Q: The target is a bacterial D-xylose 1-dehydrogenase: MKDLFSLKGRTALITGGSRGIGKMIAEGFLHQGAKVYISARKGGALEETATELSAIGPCIPLVVDASGLDGAQKMADAFLGHEDTLDILVNNAGAAWGAPFDEFPENGWDKVMDLNVKTPFFLTQKLHEALKRGGAKGHLAKVINIASIDGVSVNQQETYSYAASKAGLIHLTKRMALRLITDNIAVTAIAPGAFASDMNRLARDHADVVSQAIPARRVGTADDMAGAAIFLASRAGDYVVGSTLIVDGGVTHARSGYAVS

The starting design is an 89-residue minibinder: GKEEKKKAKEILYDFLKNLYEYMKKDDEYEKEDVKAIKELVDEVKEGGDILTEEELEDVKKKLSAIDISDVPNFEPLFVEVLEKMLKDS

The two are predicted to dock like this:
């Protein structure tokens, strides 16, 4: 039962890893001894993040736009140029689009569905053989899809395609898990609530806003996200298959539905 | 009252200003989106000292058109509380 959370000897690919949740997960995996590839569509911030995180462990940037089938192929090719085996895939790259119901455009639909749903499926498909090799090393390979609490509940934002995409990704996670467990690949999702990222100062300066909206009375931190991802990615998470872990400080399930003034 | 609406205006301004500063230094954001946030910051700064329901609805619409998906659920947090502040005043 020792080293349940260690990622030593494991290789991870995290899409959308230059900032935000993807960066939090990358940092956490590096602290647990993983080799980490992070991706983004542009090289500036991504390369800065890879340099920063390389102080912890091997962190390699892949500048690729992962959107759609073509993007998934390019991402898989870029990764396979470096590695034969993949132990952990984190599908985190995402897009959002909001507009009033009667003005919601088709390109706001297509952009979001391509990156949030199509890419996780096809990237996993293109990396299937590498993931099977990861699962043949005496541990499970892992696919972690980053969804959202918008996929399990609603808020006031008119982000119709985003909400549909995240709900679809949660369900797709279950279906992929059924098929891929037979290859020693466990597929799960994380549904995050509010995480401050580089906006920690704003959350601190307006703690009264945060306390009113989140039962835990704070936004999520890098430690909160990394802990959830490390649990799912490590030996500790091997019995979690097809499930979605909600990490939101209670917003979805632990607060009143009544407005209180 | 007017004091709660002044507070709400200040919170909205601080949120938009911090979002702008976050976005403008990162090449992953489209220049049009960075410009759109800057325009919102300027509009809110110059729109008087209280927040109205009309102003909040306008900001919500404009923000929803900007792709800030790497900070999920942070914007709705502030919007939800601001709406409650306006109802309570």
């Amino acid at each position: 039962m020792k080293d349940l959370f260690s990622l030593k000897g494991r290789t991870a690919l995290i899409t959308g890893g230059s900032r935000g949740i993807g960066k939090m997960i990358a940092e956490g995996f590096l602290h647990q001894g993983a080799k980490v590839y992070i991706s983004a569509r542009k090289g500036g911030a991504l390369e800065e993040t890879a340099t920063e995180l390389s102080a912890i462990g091997p962190c390699i940037p892949l500048v690729v736009d992962a959107s759609g089938l073509d993007g998934a192929q390019k991402m898989a090719d870029a990764f396979l140029g470096h590695e034969d085996t993949l132990d952990i895939l984190v599908n985190n790259a995402g897009a959002a689009w909001g507009a009033p119901f009667d003005e919601f455009p088709e390109n706001g639909w297509d952009k979001v569905m391509d990156l949030n749903v199509k890419t996780p499926f096809f990237l996993t498909q293109k990396l299937h053989e590498a993931l099977k090799r990861g699962g043949a090393k005496g541990h499970l390979a892992k696919v972690i899809n980053i969804a959202s609490i918008d996929g399990v509940s609603v808020n006031q934002q008119e982000t119709y395609s985003y909400a549909a995409s995240k709900a679809g990704l949660i369900h797709l996670t279950k279906r992929m898990a059924l098929r891929l467990i037979t290859d020693n690949i466990a597929v799960t999702a994380i549904a995050p609530g509010a995480f401050a990222s580089d906006m920690n100062r704003l959350a601190r300066d307006h703690a009264d806003v945060v306390s009113q909206a989140i039962p835990a009375r704070r936004v999520g931190t890098a430690d909160d996200m990394a802990g959830a991802a490390i649990f799912l990615a490590s030996r500790a998470g091997d019995y979690v298959v097809g499930s979605t872990l909600i990490v939101d400080g209670g917003v979805t399930h632990a607060r009143s539905g009544y407005a209180v003034s | 009252g007017k004091e709660e609406k002044k507070k709400a205006k200040e919170i909205l301004y601080d949120f938009l200003k911090n979002l702008y500063e976050y976005m403008k230094k990162d090449d992953e954001y489209e220049k049009e989106d960075v410009k759109a946030i800057k325009e919102l910051v300027d509009e809110v700064k110059e729109g008087g000292d209280i927040l109205t329901e009309e102003e909040l609805e306008d900001v919500k619409k404009k923000l929803s058109a900007i792709d800030i998906s790497d900070v999920p659920n942070f914007e709705p947090l502030f919007v939800e509380v601001l709406e409650k502040m306006l109802k309570d005043s």

Where do they meet?

A: Binder helices 1 and 4 rest on a largely nonpolar target patch around M199, L202, H206 and V209. Helix 3 meets the target's G98 loop, while acidic binder loops face target R19, R41 and K111. All structures and changes in binding here come from computation, not measurement.

Q: What does the first trial, D14->W in helix 1, do?

A: It is predicted to be neutral, so the starting design remains the current lead. Aspartate hydrogen-bonds to target H206, whereas tryptophan lies against H206 and A203 without that bond. The added packing may just offset the polar loss.

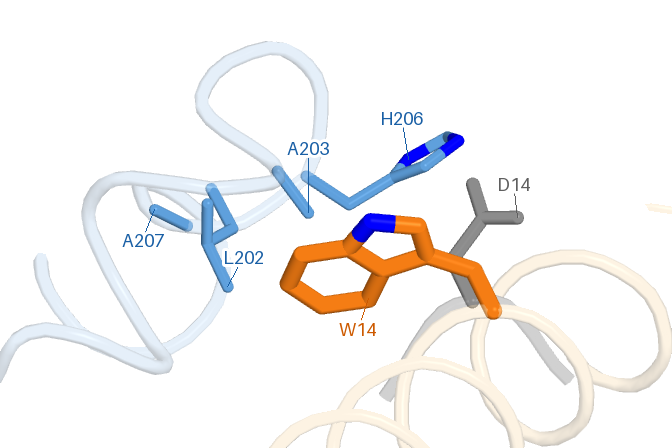
D14->W near target A203 and H206, with the old side chain gray, the new one orange and target residues blue. These views use one predicted model apiece and draw its polar contacts as dashes; the text counts only contacts that most of the models share.

Q: And A65->Y in helix 3?

A: The prediction is essentially unchanged, and alanine stays. It only grazes target G98, while tyrosine reaches target A99 and P100 and hydrogen-bonds to E103. Elsewhere, binder L19 loses target M199, which may cancel any gain.

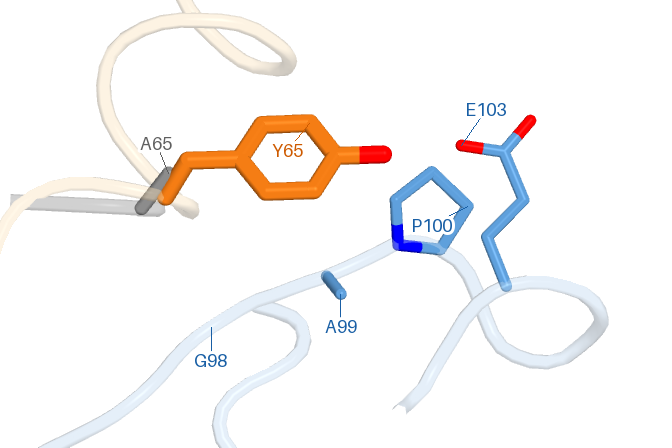
A65->Y beside target G98, A99, P100 and E103.

Q: What about S64->M in helix 3 with E83->L in helix 4?

A: The pair is disfavored by the calculation and dropped. Originally, S64 makes a backbone hydrogen bond with target G98, and E83 brushes target Q156. The variant cannot be placed reliably on the target, so contacts cannot explain the result or single out either replacement.

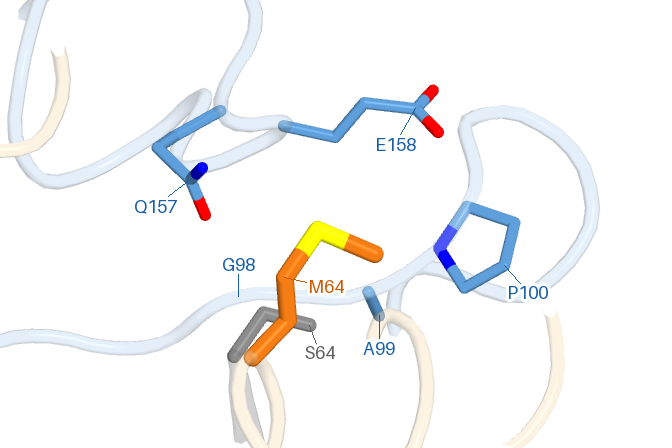
S64->M with target G98, A99, P100, Q157 and E158.

Q: How does N18->F in helix 1 fare?

A: It comes out level in the prediction and is not kept. Asparagine touches target L202, and the ring extends to D198 and M199 too. Binder L19 loses its contact with M199, so packing may simply be redistributed.

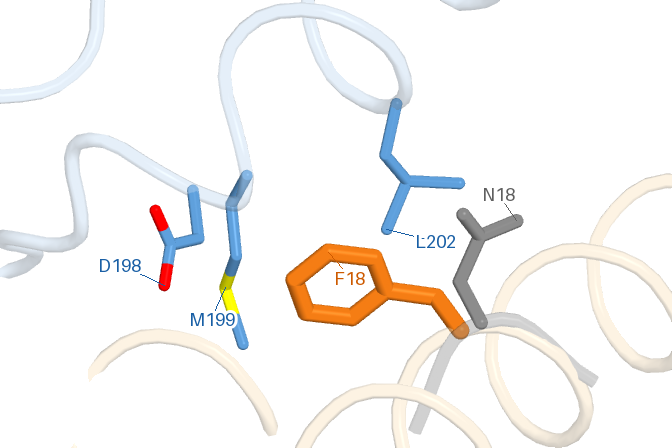
N18->F beside target D198, M199 and L202.

Q: What happens with P72->K and K84->N, both in helix 4?

A: The predicted effect is positive, and both enter the current lead. Proline sits against target I21, while the new lysine lies along target A96 and Y162. Position 84 goes from no stable contact to a glancing one with target Y258. Lysine's longer reach is a plausible cause, but neither replacement is tested alone.

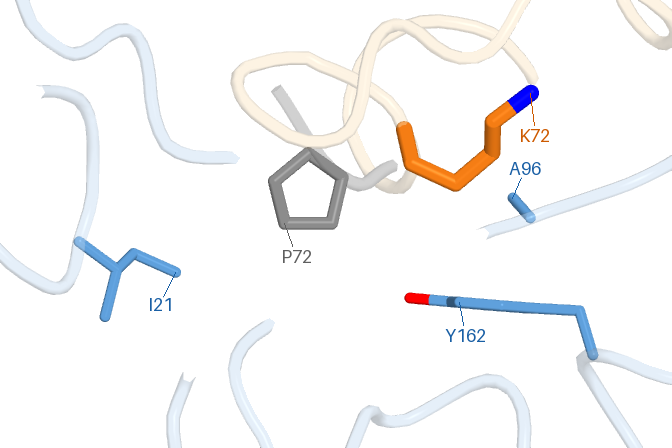
P72->K among target I21, A96 and Y162.

Q: And F15->H in helix 1 with K61->H in helix 3?

A: Together they are predicted to be neutral, and neither is retained. F15 has no consistent partner in the current lead, and histidine there only skims target H206. K61 packs against target P100 and forms a salt bridge with E103, whereas H61 merely brushes P100 and E158. New packing of binder L77 and F78 against target V210 may compensate.

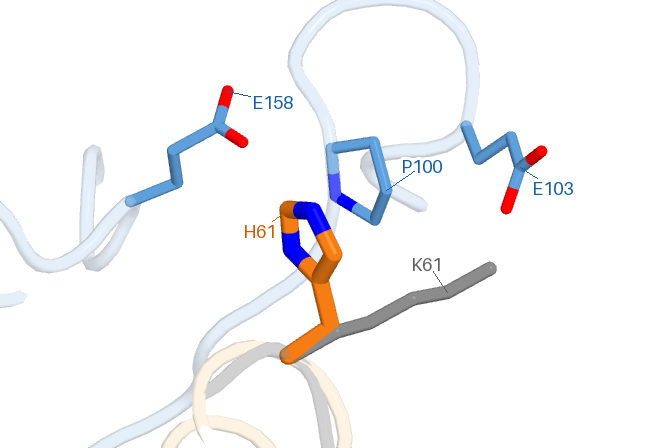
K61->H near target P100, E103 and E158.

Q: What does P76->H in helix 4 do?

A: It comes out ahead in the prediction and joins the current lead. Histidine keeps proline's packing against target N155 and Q157 and adds hydrogen bonds to D150 and N155. This polar corner probably suits a side chain that can hydrogen-bond, as proline's cannot.

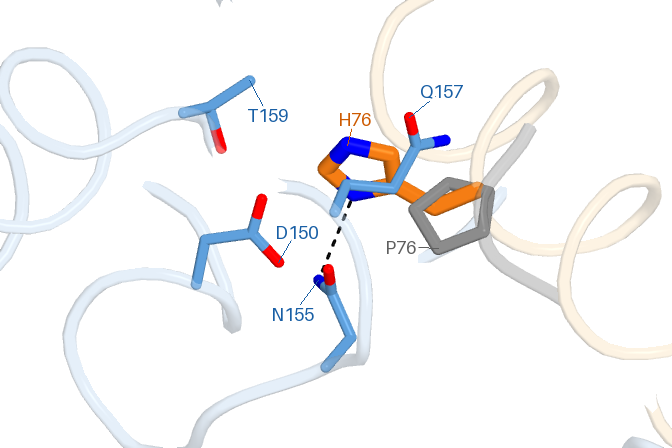
P76->H facing target D150, N155 and Q157.

Q: How about D70->P, in the loop before helix 4?

A: The calculation strongly disfavors it, so aspartate stays. D70 forms a salt bridge with target R19, while proline hardly reaches R19 or G20. Binder Y22 and S64 also each lose a hydrogen bond to the target. Both the missing charge and proline's restricted backbone could contribute.

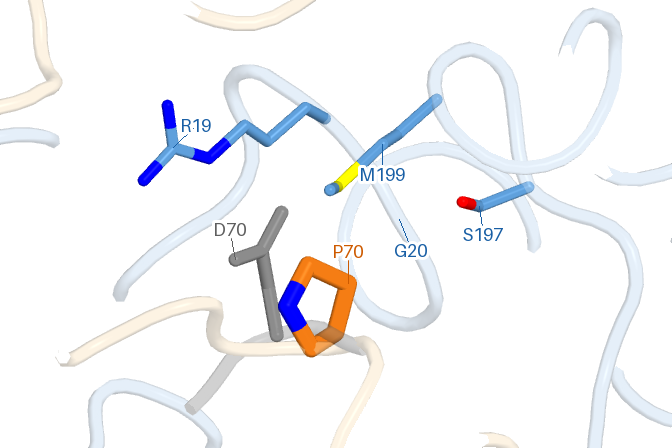
D70->P beside target R19 and G20.

Q: And Y22->E in helix 1?

A: It is predicted to be deleterious and is discarded. Tyrosine hydrogen-bonds to target S197 and covers S197, D198 and M199, but glutamate retains only M199. Farther along the helix, binder K7 loses its salt bridge to target D208, and binder I11 and D14 lose contacts with target H206. The ring may help seat the whole helix.

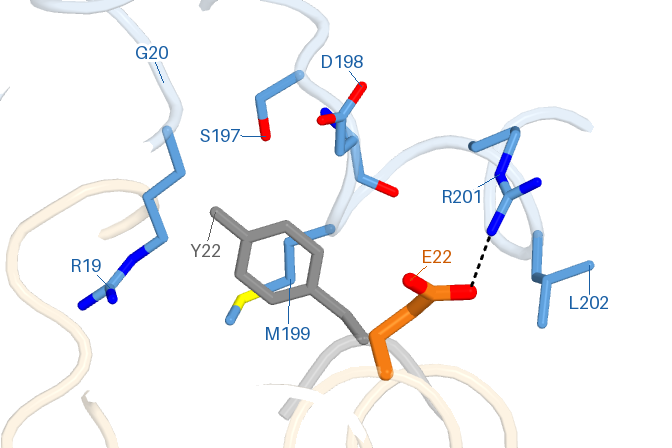
Y22->E near target S197, D198 and M199.

Q: What comes of S64->N with N84->V?

A: The calculation shows no real preference, so the current lead stands. N64 preserves the backbone-to-backbone bond with target G98, though it lacks serine's additional bond to that residue. At binder position 84, neither asparagine nor valine holds a steady contact in this comparison.

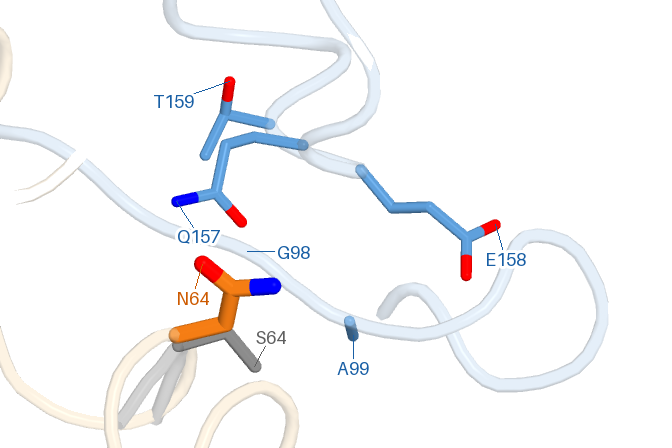
S64->N beside target G98, A99 and Q157.

Q: Back in helix 1, what does N18->D do?

A: The predicted effect is negative, and asparagine is kept. N18 rests against target M199 and L202. Aspartate instead hydrogen-bonds to target H206 and sits near the negatively charged D205, while binder K7, I11 and D14 lose contacts with target D208 and H206. Charge repulsion may be shifting the helix, which would fit the tolerance for uncharged phenylalanine here.

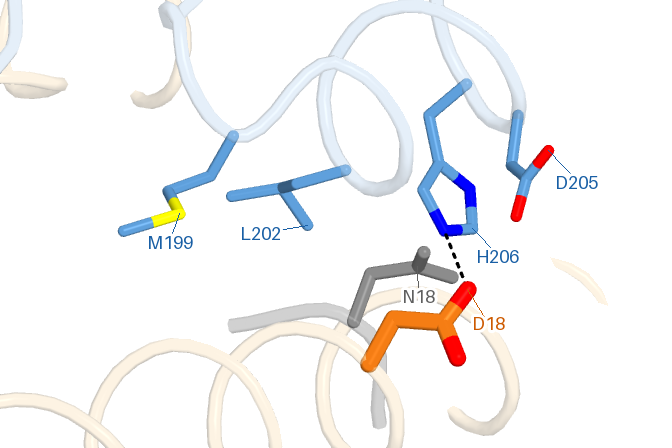
N18->D among target M199, L202, D205 and H206.

Q: And H76->D in helix 4?

A: This replacement is favored by the calculation and becomes part of the current lead. Aspartate keeps the hydrogen bond to target N155, but gives up the bond to D150 and the packing on Q157. It also puts a negative charge near D150, which looks unhelpful. However, binder K72 now forms a salt bridge with target D150 and a hydrogen bond with T159. The lysine may offset the repulsion, so the benefit could depend on that earlier replacement.

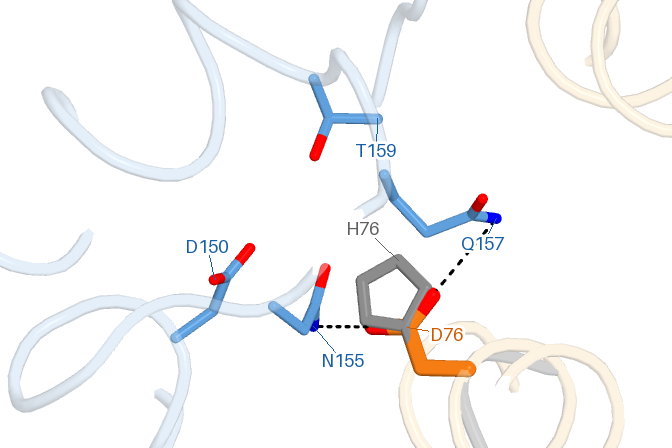
H76->D with target D150, N155, Q157 and T159.

Q: What if N18->D is combined with S64->L?

A: That trial comes out behind in the prediction, and neither replacement is kept. D18 leaves target M199 and L202 and gains a salt bridge with R201, but again lies near D205, and the same helix 1 contacts disappear. Leucine keeps the backbone bond to target G98, trading serine's extra bond for packing on A99, Q157 and E158. N18->D is already disfavored alone, so leucine's share is unclear.

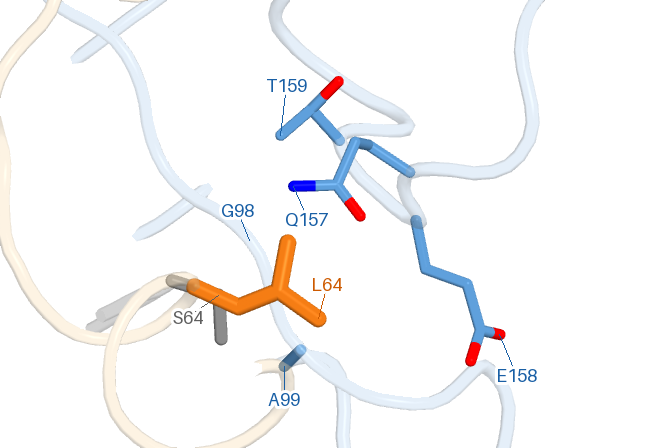
S64->L beside target G98, A99, Q157 and E158.

Q: And Y22->I together with S64->L?

A: This pair is predicted to be deleterious, leaving the current lead unchanged. Isoleucine touches target M199 and L202 but lacks tyrosine's bond to S197 and its contacts with R19 and D198. Leucine again keeps the backbone bond to target G98 and reaches Q157 and E158. Binder K7, I11 and D14 lose contacts as they do with Y22->E, which suggests a role for the missing tyrosine without ruling out a cost from leucine.

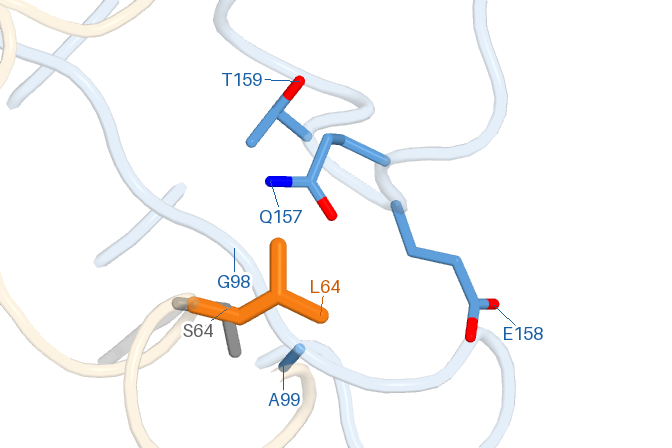
S64->L near target G98, Q157 and E158.

Q: Which design is best overall?

A: The one carrying P72->K, K84->N and P76->D, reached by way of histidine. It comes out far ahead of the start in the prediction, with a confidently modelled interface.

Its sequence is: GKEEKKKAKEILYDFLKNLYEYMKKDDEYEKEDVKAIKELVDEVKEGGDILTEEELEDVKKKLSAIDISDVKNFEDLFVEVLENMLKDS

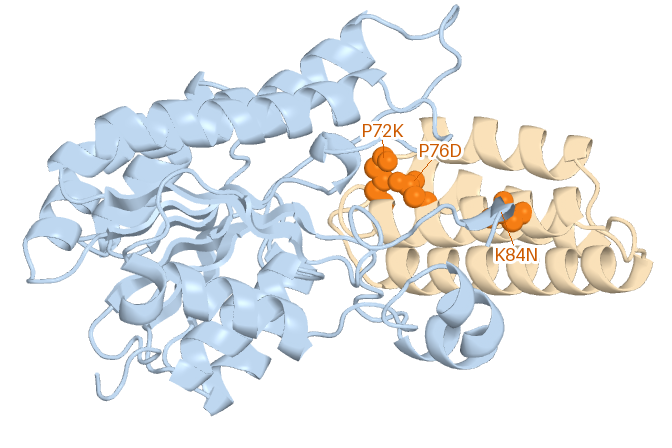
The final complex, with the target pale blue, the binder pale orange and side chains that differ from the start as orange spheres.

Q: So what does this target want from a binder?

A: The predictions favor polar side chains early in helix 4, particularly a lysine at 72 reaching target D150 and T159, alongside an aspartate at 76 bonding to target N155. They also favor keeping aspartate at 70 against target R19, tyrosine at 22 over target S197 to M199, and an uncharged residue at 18. Binder F74, L77 and F78 supply nonpolar packing in the model, and S64 pairs with the backbone of target G98, though no trial isolates what those contacts are worth.

The calculations argue against proline at 70, glutamate at 22 and aspartate at 18. Isoleucine at 22, leucine at 83, and methionine or leucine at 64 are disfavored in paired replacements, so their separate effects remain open. Larger aromatic side chains at 14, 18 and 65 touch more of the target but bring no predicted gain in binding.